# Reshaping a nanobody against an anti-anti-sigma factor

The target is an anti-anti-sigma factor from Marinobacterium: MGLEIKQDNTTAFVGVQDEMTIYTVALHWDQLSPLLAQVKAMELDLSAVTEIDSAGVQLLLALKQESTRLHNRFELCRPNDGVVELLQLLRLEQALPVAAGVSGQEAVCNG

The starting nanobody, numbered sequentially along its chain, is: QVQLVESGGGLVQPGRSLRLSCAASGYTLEYSQTAWYRQAPGKQRELVASILNEVSITYADSVKGRFTISRDNGKNTVYLQMNSLKPEDTAVYYCNVLAGLYWGQGTQVTVSS

Predicted starting complex, target first:
């Protein structure tokens, strides 16, 4: 319902279009965790996240940990201000690094 | 696969202490919010304590000052130090990660004369 998912044989491109909260974390996990086994990379676009709480951050950490276990590439893209502020508050910027949008280069998740 | 194994429960007299352990495999507890819950017979499961990092530790009012949650990242284990135990603390204690998605099997704590 709140996830836009596109994939090829290698990469899942996921856009979150709803909240990432205690009310949605189980649904998002059920949709995304099986997908990690089908691909070699997941790119998660956080630009349209409407609200995030600590449960939503735990979903991100779980997806990253599972991707690492599977030796998959996992990228967080275009986090909006609410996402960035919560990650800073929780001191998780190093655990959940965002794909860089750098001058002179396209960011990974511009797709 | 994620596995959480609680240990350290037992039968103790009021006023004594226990230390519970929650050892994880298949999931790294560093940077993860890990929580202890308890469930007494005939009651709903309730949060006891949670830890994410030094700026995010929470305790239920009924255990503040008596219980301490901590984590050893090298052992991938979260602890609950339970001091000044009361009969009201009698319950099965569970650890949990990922906002309720993964639970351990529980360890019984009984505080009785």
């Amino acid at each position: 319902m709140g996830l836009e998912i596109k994939q090829d044989n290698t990469t899942a491109f996921v856009g979150v279009q709803d909240e990432m909260t205690i009310y949605t974390v189980a649904l998002h996990w059920d949709q995304l965790s099986p997908l990690l086994a089908q691909v070699k990379a997941m790119e998660l676009d956080l630009s349209a996240v409407t609200e995030i709480d600590s449960a939503g951050v735990q979903l991100l950490l779980a997806l990253k940990q599972e991707s690492t276990r599977l030796h998959n590439r996992f990228e967080l893209c275009r986090p909006n201000d609410g996402v960035v502020e919560l990650l800073q508050l929780l001191r998780l910027e190093q655990a959940l690094p965002v794909a860089a949008g750098v001058s002179g280069q396209e960011a990974v998740c511009n797709g | 696969q994620v596995q959480l194994v609680e240990s350290g429960g037992g039968l103790v007299q009021p006023g004594r202490s226990l230390r519970l352990s929650c050892a994880a495999s298949g999931y790294t507890l560093e940077y993860s919010q890990t929580a202890w819950y308890r469930q007494a017979p005939g009651k709903q499961r309730e949060l006891v304590a949670s830890i994410l990092n030094e700026v995010s530790i929470t305790y239920a009012d009924s255990v503040k000052g008596r219980f301490t949650i901590s984590r050893d990242n090298g052992k991938n284990t979260v602890y609950l130090q339970m001091n000044s135990l009361k009969p009201e603390d009698t319950a099965v204690y569970y650890c949990n990660v990922l906002a309720g998605l993964y639970w351990g099997q529980g360890t019984q704590v009984t505080v009785s004369s």

All structures and binding outcomes here are computed predictions, not measurements.

## 1. Trial T28→D

In the binder's CDR1, T28 has a backbone hydrogen bond to target Q65. Does T28→D leave predicted affinity intact?

It actually increases it, and this variant becomes the parent, the design that subsequent trials must beat. D28 keeps the same backbone bond, so the contacts do not explain the gain.

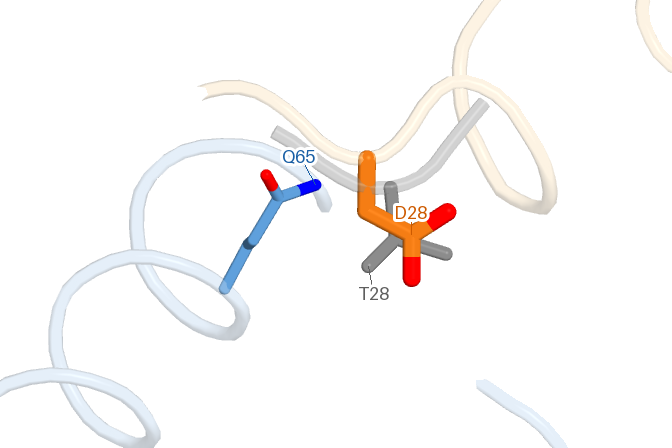
T28→D beside target Q65, with the old side chain gray, the new one orange and target residues blue. Only one of the repeated predictions is pictured each time, with dashes for its possible hydrogen bonds; only those that persist from model to model count as bonds in the text.

## 2. Trial L98→F

L98, in CDR3, rests against target W29, Q58 and A62. Would L98→F tighten or loosen the modelled grip?

Loosen it, so leucine stays. The phenylalanine keeps those contacts and also reaches target L59. An aromatic ring is chemically suited to this largely hydrophobic patch, but extra contact evidently does not guarantee a better fit.

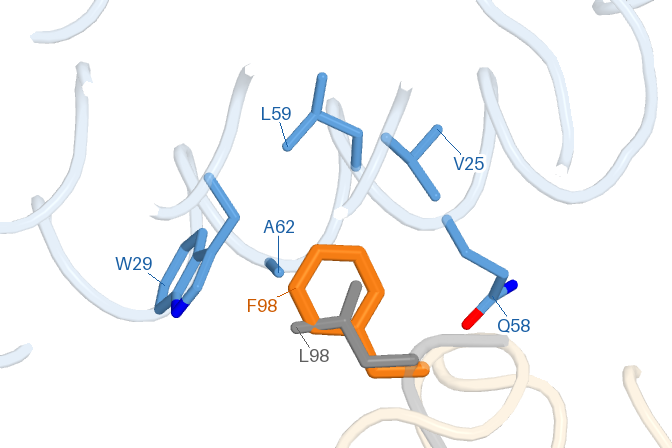
L98→F among target V25, W29, Q58, L59 and A62.

## 3. Trial Q33→E

The parent's CDR1 residue Q33 hydrogen bonds to target S54 and lies against target Q58, with which it also shares a backbone hydrogen bond. Would swapping the parent for the Q33→E variant improve our hit?

Yes, it is a predicted improvement, and E33 is carried forward. Glutamate has nearly the shape of glutamine and preserves the Q58 contacts, though the bond to S54 disappears. Its negative charge may suit these polar surroundings, but no new contact accounts for the gain.

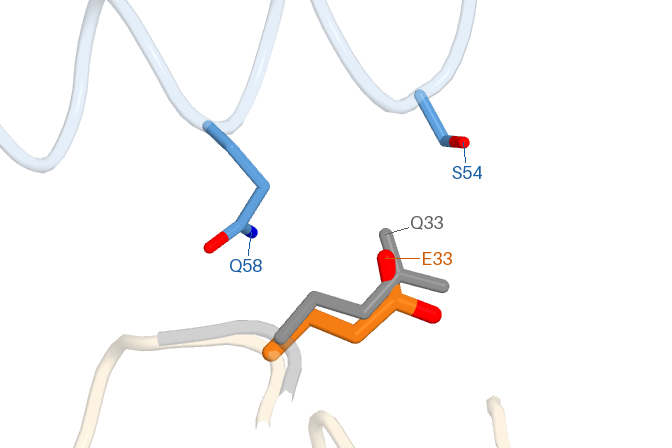
Q33→E near target S54 and Q58.

## 4. Trial Y31→W/L101→I/Y102→N

Y31 in CDR1 touches target A95. In CDR3, L101 sits against target V25, A26 and W29, and Y102 hydrogen bonds to that same tryptophan. Does predicted binding rise after Y31→W/L101→I/Y102→N?

No, it falls steeply, and the parent stands. No reliable bound arrangement emerges, so there are no new contacts to read. A larger ring, a side chain that branches nearer the backbone and a shorter polar group could each disturb the fit, and their effects cannot be separated.

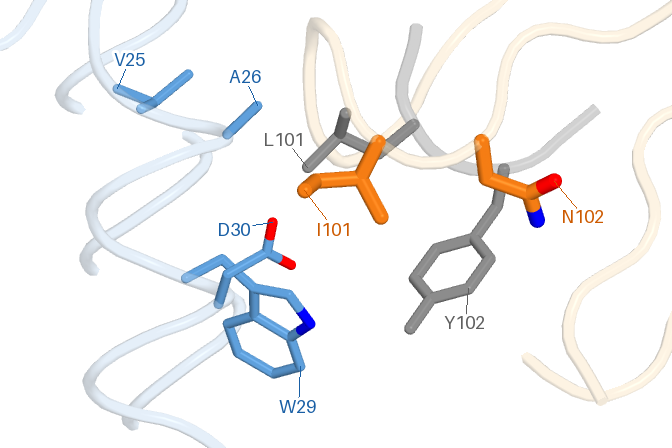
L101→I/Y102→N near target V25, A26, W29 and D30.

## 5. Trial Y31→M/E33→Y/L101→W

The binder's Y31 meets target A95, its E33 holds target Q58 through packing and a backbone bond, and its L101 covers target V25, A26 and W29. Does Y31→M/E33→Y/L101→W leave the expected affinity intact?

No, it drops sharply, and none of these substitutions is kept. The model cannot place the binder with confidence. Large rings at 33 and 101 may crowd the interface, or the ring at 31 may be missed, but no single change can be blamed.

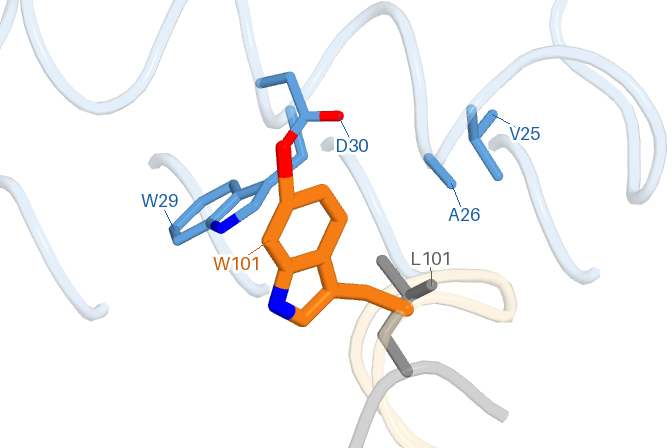
L101→W near target V25, A26, W29 and D30.

## 6. Trial D28→T/S32→A/E33→Q

In the parent's CDR1, D28 bonds to target Q65 through the backbone, S32 also hydrogen bonds to Q65, and E33 lies on target Q58 with a backbone bond. Would D28→T/S32→A/E33→Q tighten or loosen the predicted hold?

Loosen it, leaving the parent in place. T28 and Q33 retain their predecessors' contacts, while A32 loses the bond to Q65 and only grazes Q58. The variant undoes both earlier gains, which may be enough to explain the decline, so it says little about alanine itself.

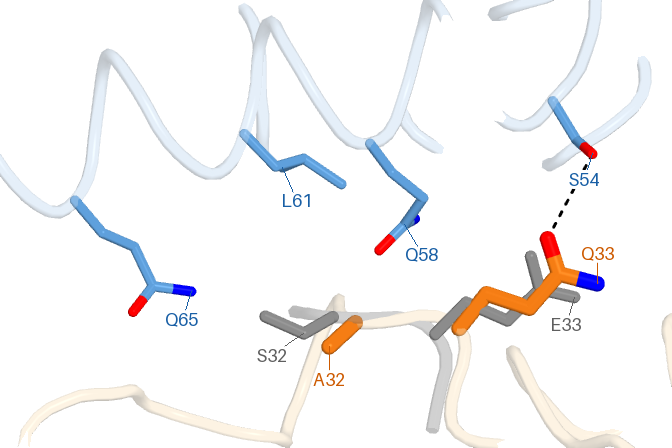
S32→A/E33→Q near target S54, Q58, L61 and Q65.

## 7. Trial L98→F

The binder's L98 still contacts target W29, Q58 and A62, but the parent now carries E33. Would adopting L98→F in this setting improve our hit?

No, the prediction is a lateral change, and leucine remains. F98 adds contacts with target V25 and L59. Meanwhile binder Y27 leaves target A62, and binder Y102 loses its hydrogen bond to target W29. The gains and losses plausibly cancel, and the contrast with trial 2 suggests that the ring's value depends on the rest of the binder.

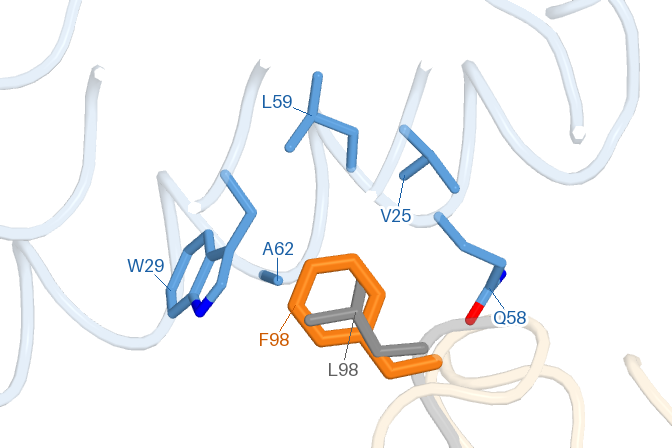
L98→F beside target V25, W29, Q58, L59 and A62.

## 8. Trial N53→L

N53, in CDR2, hydrogen bonds to the backbone of target L90. Does computed binding rise after N53→L?

No, it falls heavily, with no dependable pose for the complex, and N53 is retained. Leucine is about the size of asparagine and might seem at home near the target's leucines, but its side chain cannot form hydrogen bonds. The link to the target backbone is therefore likely an important anchor.

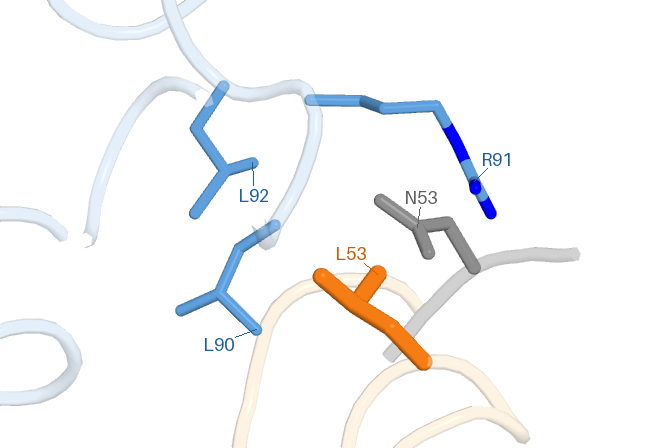
N53→L near target L90, R91 and L92.

## 9. Trial L101→F

The binder's L101 nestles against V25, A26 and W29 on a target helix. Does L101→F, on its own, preserve the predicted affinity?

No, affinity drops greatly, no convincing complex forms in the model, and the parent is unchanged. Both residues are hydrophobic, so shape is the probable issue. The variants carrying isoleucine or tryptophan here also fared badly, which fits a preference for leucine, although those included other substitutions.

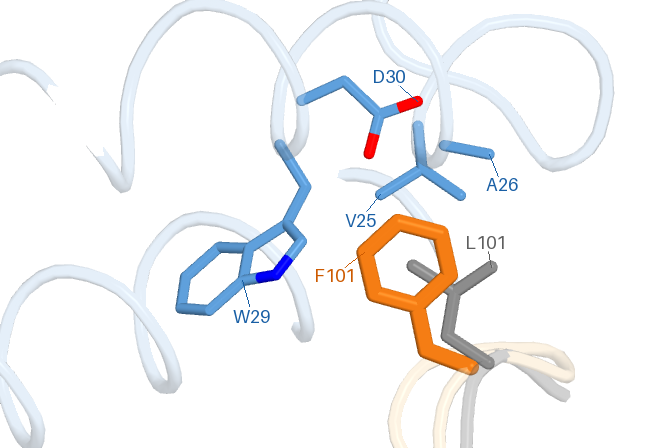
L101→F near target V25, A26, W29 and D30.

## 10. Trial V55→Y/S56→H/L98→F

In CDR2, V55 leans on target R91 and S56 just brushes target L90. In CDR3, L98 meets target W29, Q58 and A62. Would V55→Y/S56→H/L98→F tighten or loosen the modelled grip?

Tighten it, and the new parent takes all three substitutions. Y55 lies against R91, as aromatic rings often do with arginine. H56 packs against target L89 and L90 and hydrogen bonds to the L89 backbone. F98 again extends to target V25 and L59, while binder Y27 loses its packing on A62.

Since L98→F alone made little difference to the same parent, the CDR2 changes probably contribute. This trial cannot divide the credit between them or exclude cooperation with F98.

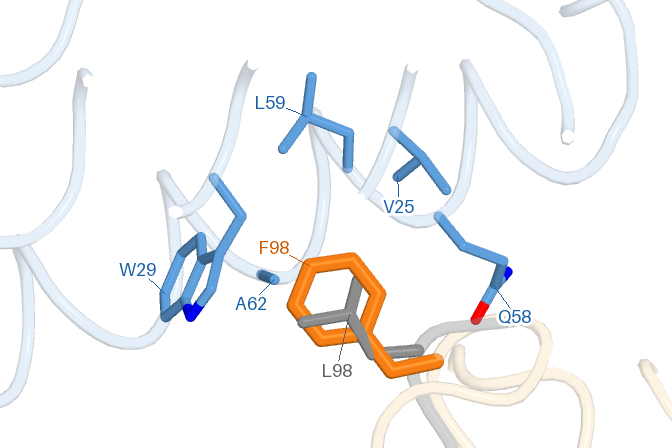
L98→F among target V25, W29, Q58, L59 and A62.

## 11. Trial H56→D

The parent's H56 rests on target L89 and L90 and bonds to the L89 backbone. Would switching to H56→D improve our hit?

No, it is a major predicted setback, with no trustworthy bound pose, so histidine stays. Aspartate is shorter, has no ring and normally cannot donate a hydrogen bond. Its charge is also likely a poor match for leucine side chains and backbone carbonyl oxygens.

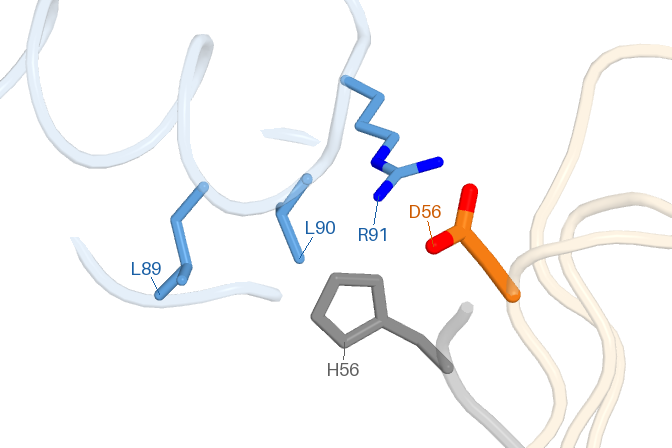
H56→D near target L89, L90 and R91.

## 12. Trial D28→T/H56→T/F98→L

The binder's D28 has its backbone bond to target Q65, its H56 engages target L89 and L90, and its F98 spans target V25, W29, Q58, L59 and A62. Does predicted binding rise after D28→T/H56→T/F98→L?

No, it falls a long way, and the parent holds. T28 keeps the backbone bond, but T56 scarcely reaches L90, and L98 gives up V25 and L59. Binder Y31 also loses contact with target L61. Binder Y27 returns to A62 and binder S32 bonds to Q65, apparently without making up the difference. Reduced coverage of hydrophobic surface is a reasonable explanation, though no substitution is isolated.

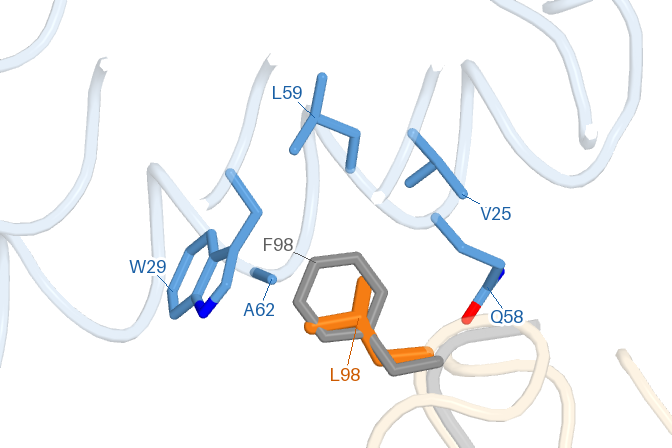
F98→L among target V25, W29, Q58, L59 and A62.

## 13. Trial S32→A

In the current parent, S32 makes only glancing contact with target Q58 and Q65. Does S32→A leave the computed affinity intact?

It does more than that: affinity increases, and A32 is carried forward. The alanine barely meets Q58, but its neighbor E33 gains a hydrogen bond to target S54. Removing a hydroxyl that has no bond to the target may let CDR1 settle more favorably. In trial 6, by comparison, the serine did have such a bond, and other residues changed with it.

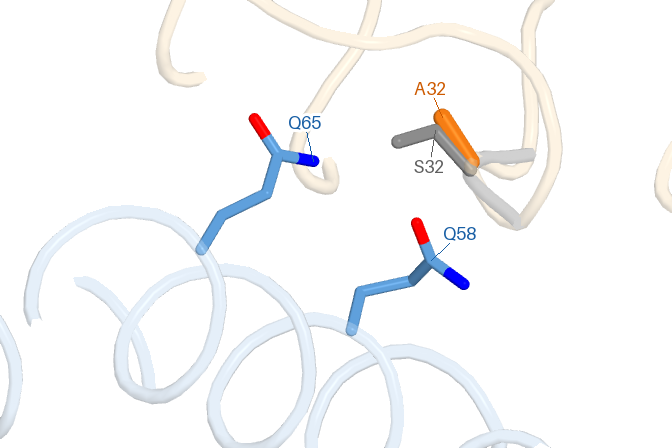
S32→A near target Q58 and Q65.

## 14. Trial Y27→Q

Y27, in CDR1, only skims target Q58, A62 and Q65. Would Y27→Q tighten or loosen the predicted hold?

Loosen it considerably, so tyrosine is kept. Q27 packs against Q65, and CDR3 picks up contacts with target Q58, L59 and L61. However, binder E33 loses its bond to target S54, binder H56 loses its bond to the target L89 backbone, and binder F98 slips off target V25. Changes across all the CDRs suggest that the tyrosine helps position the binder despite touching the target so lightly.

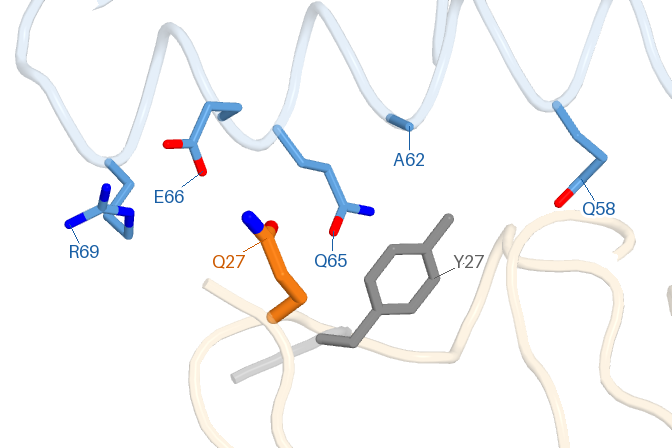
Y27→Q near target Q58, A62, Q65, E66 and R69.

## 15. Trial H56→M

The binder's H56 combines packing on target L89 and L90 with a hydrogen bond to the L89 backbone. Would the H56→M variant make a better hit than the parent?

No, it is a setback in the model, and H56 remains. Methionine still contacts L90 but loses L89 and the hydrogen bond, and binder L52 parts from target L92. The decline is milder than with aspartate, which suggests that hydrophobic packing supplies part of what this site needs and histidine's bond supplies more.

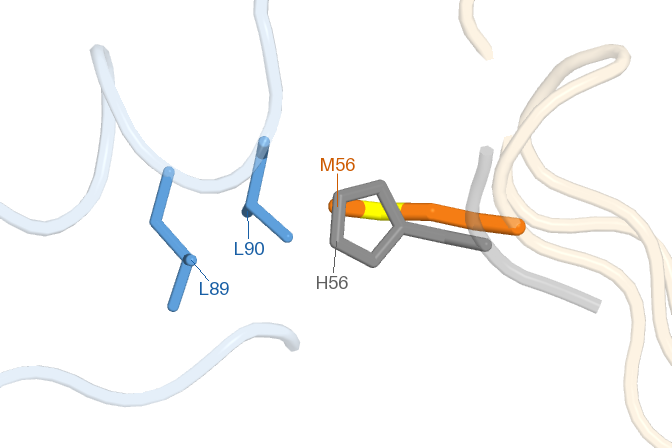
H56→M beside target L89 and L90.

## 16. Trial A99→I

A99, in CDR3, sits against target A55. Does expected binding rise after A99→I?

No, it falls markedly, and alanine is retained. I99 keeps A55 and adds target V25 and Q58, but binder F98 loses V25 and binder L101 loses target A26. The bulkier, branched side chain appears to displace its neighbors from the target.

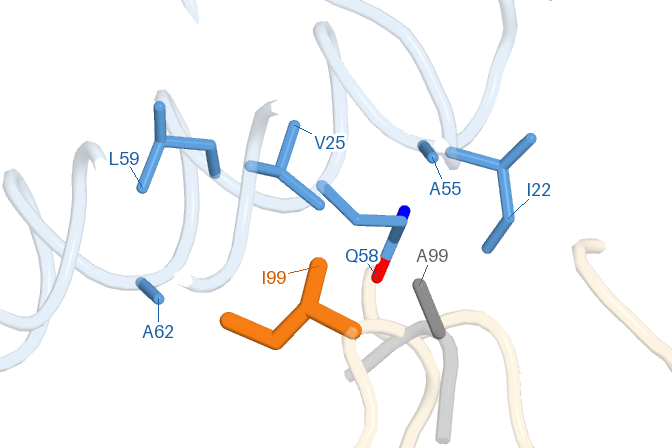
A99→I among target I22, V25, A55, Q58, L59 and A62.

## What this target wants from a binder

The best design overall comes from trial 13 and carries T28→D/S32→A/Q33→E/V55→Y/S56→H/L98→F. Its modelled interface is confident, and it is predicted to bind far better than the starting nanobody.

Its sequence is: QVQLVESGGGLVQPGRSLRLSCAASGYDLEYAETAWYRQAPGKQRELVASILNEYHITYADSVKGRFTISRDNGKNTVYLQMNSLKPEDTAVYYCNVFAGLYWGQGTQVTVSS

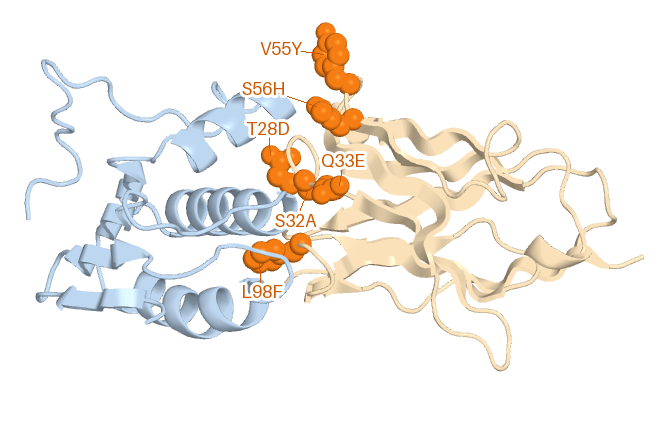
The final complex, with the target pale blue, the binder pale orange and the side chains that differ from the start as orange spheres.

In CDR3, the predictions favor hydrophobic side chains of well-matched size against the target's helices. Leucine at 101 covers target A26 and W29, and a small alanine at 99 meets target A55. Phenylalanine at 98 spans target V25, W29, Q58, L59 and A62, although it appears in an improved design only together with the CDR2 changes.

In CDR2, they favor side chains that can hydrogen bond to the target backbone: asparagine at 53 for target L90, and histidine at 56 for target L89, where the ring also packs. Binder L52 rests on target L90 and L92, and binder Y55 on target R91, though neither is tested alone.

In CDR1, they favor acidic residues at 28 and 33, by target Q65 and by target S54 and Q58 respectively, with alanine at 32 and tyrosine at 27. Binder Y31 adds a backbone bond to target Q58 and packs against target L61, L92 and A95.

The predictions argue against extra bulk at 99 or 101, against giving up the hydrogen bonds at 53 or 56, and against replacing the ring at 27 with glutamine. Added contacts at one position seem to help only when the rest of the interface stays well seated.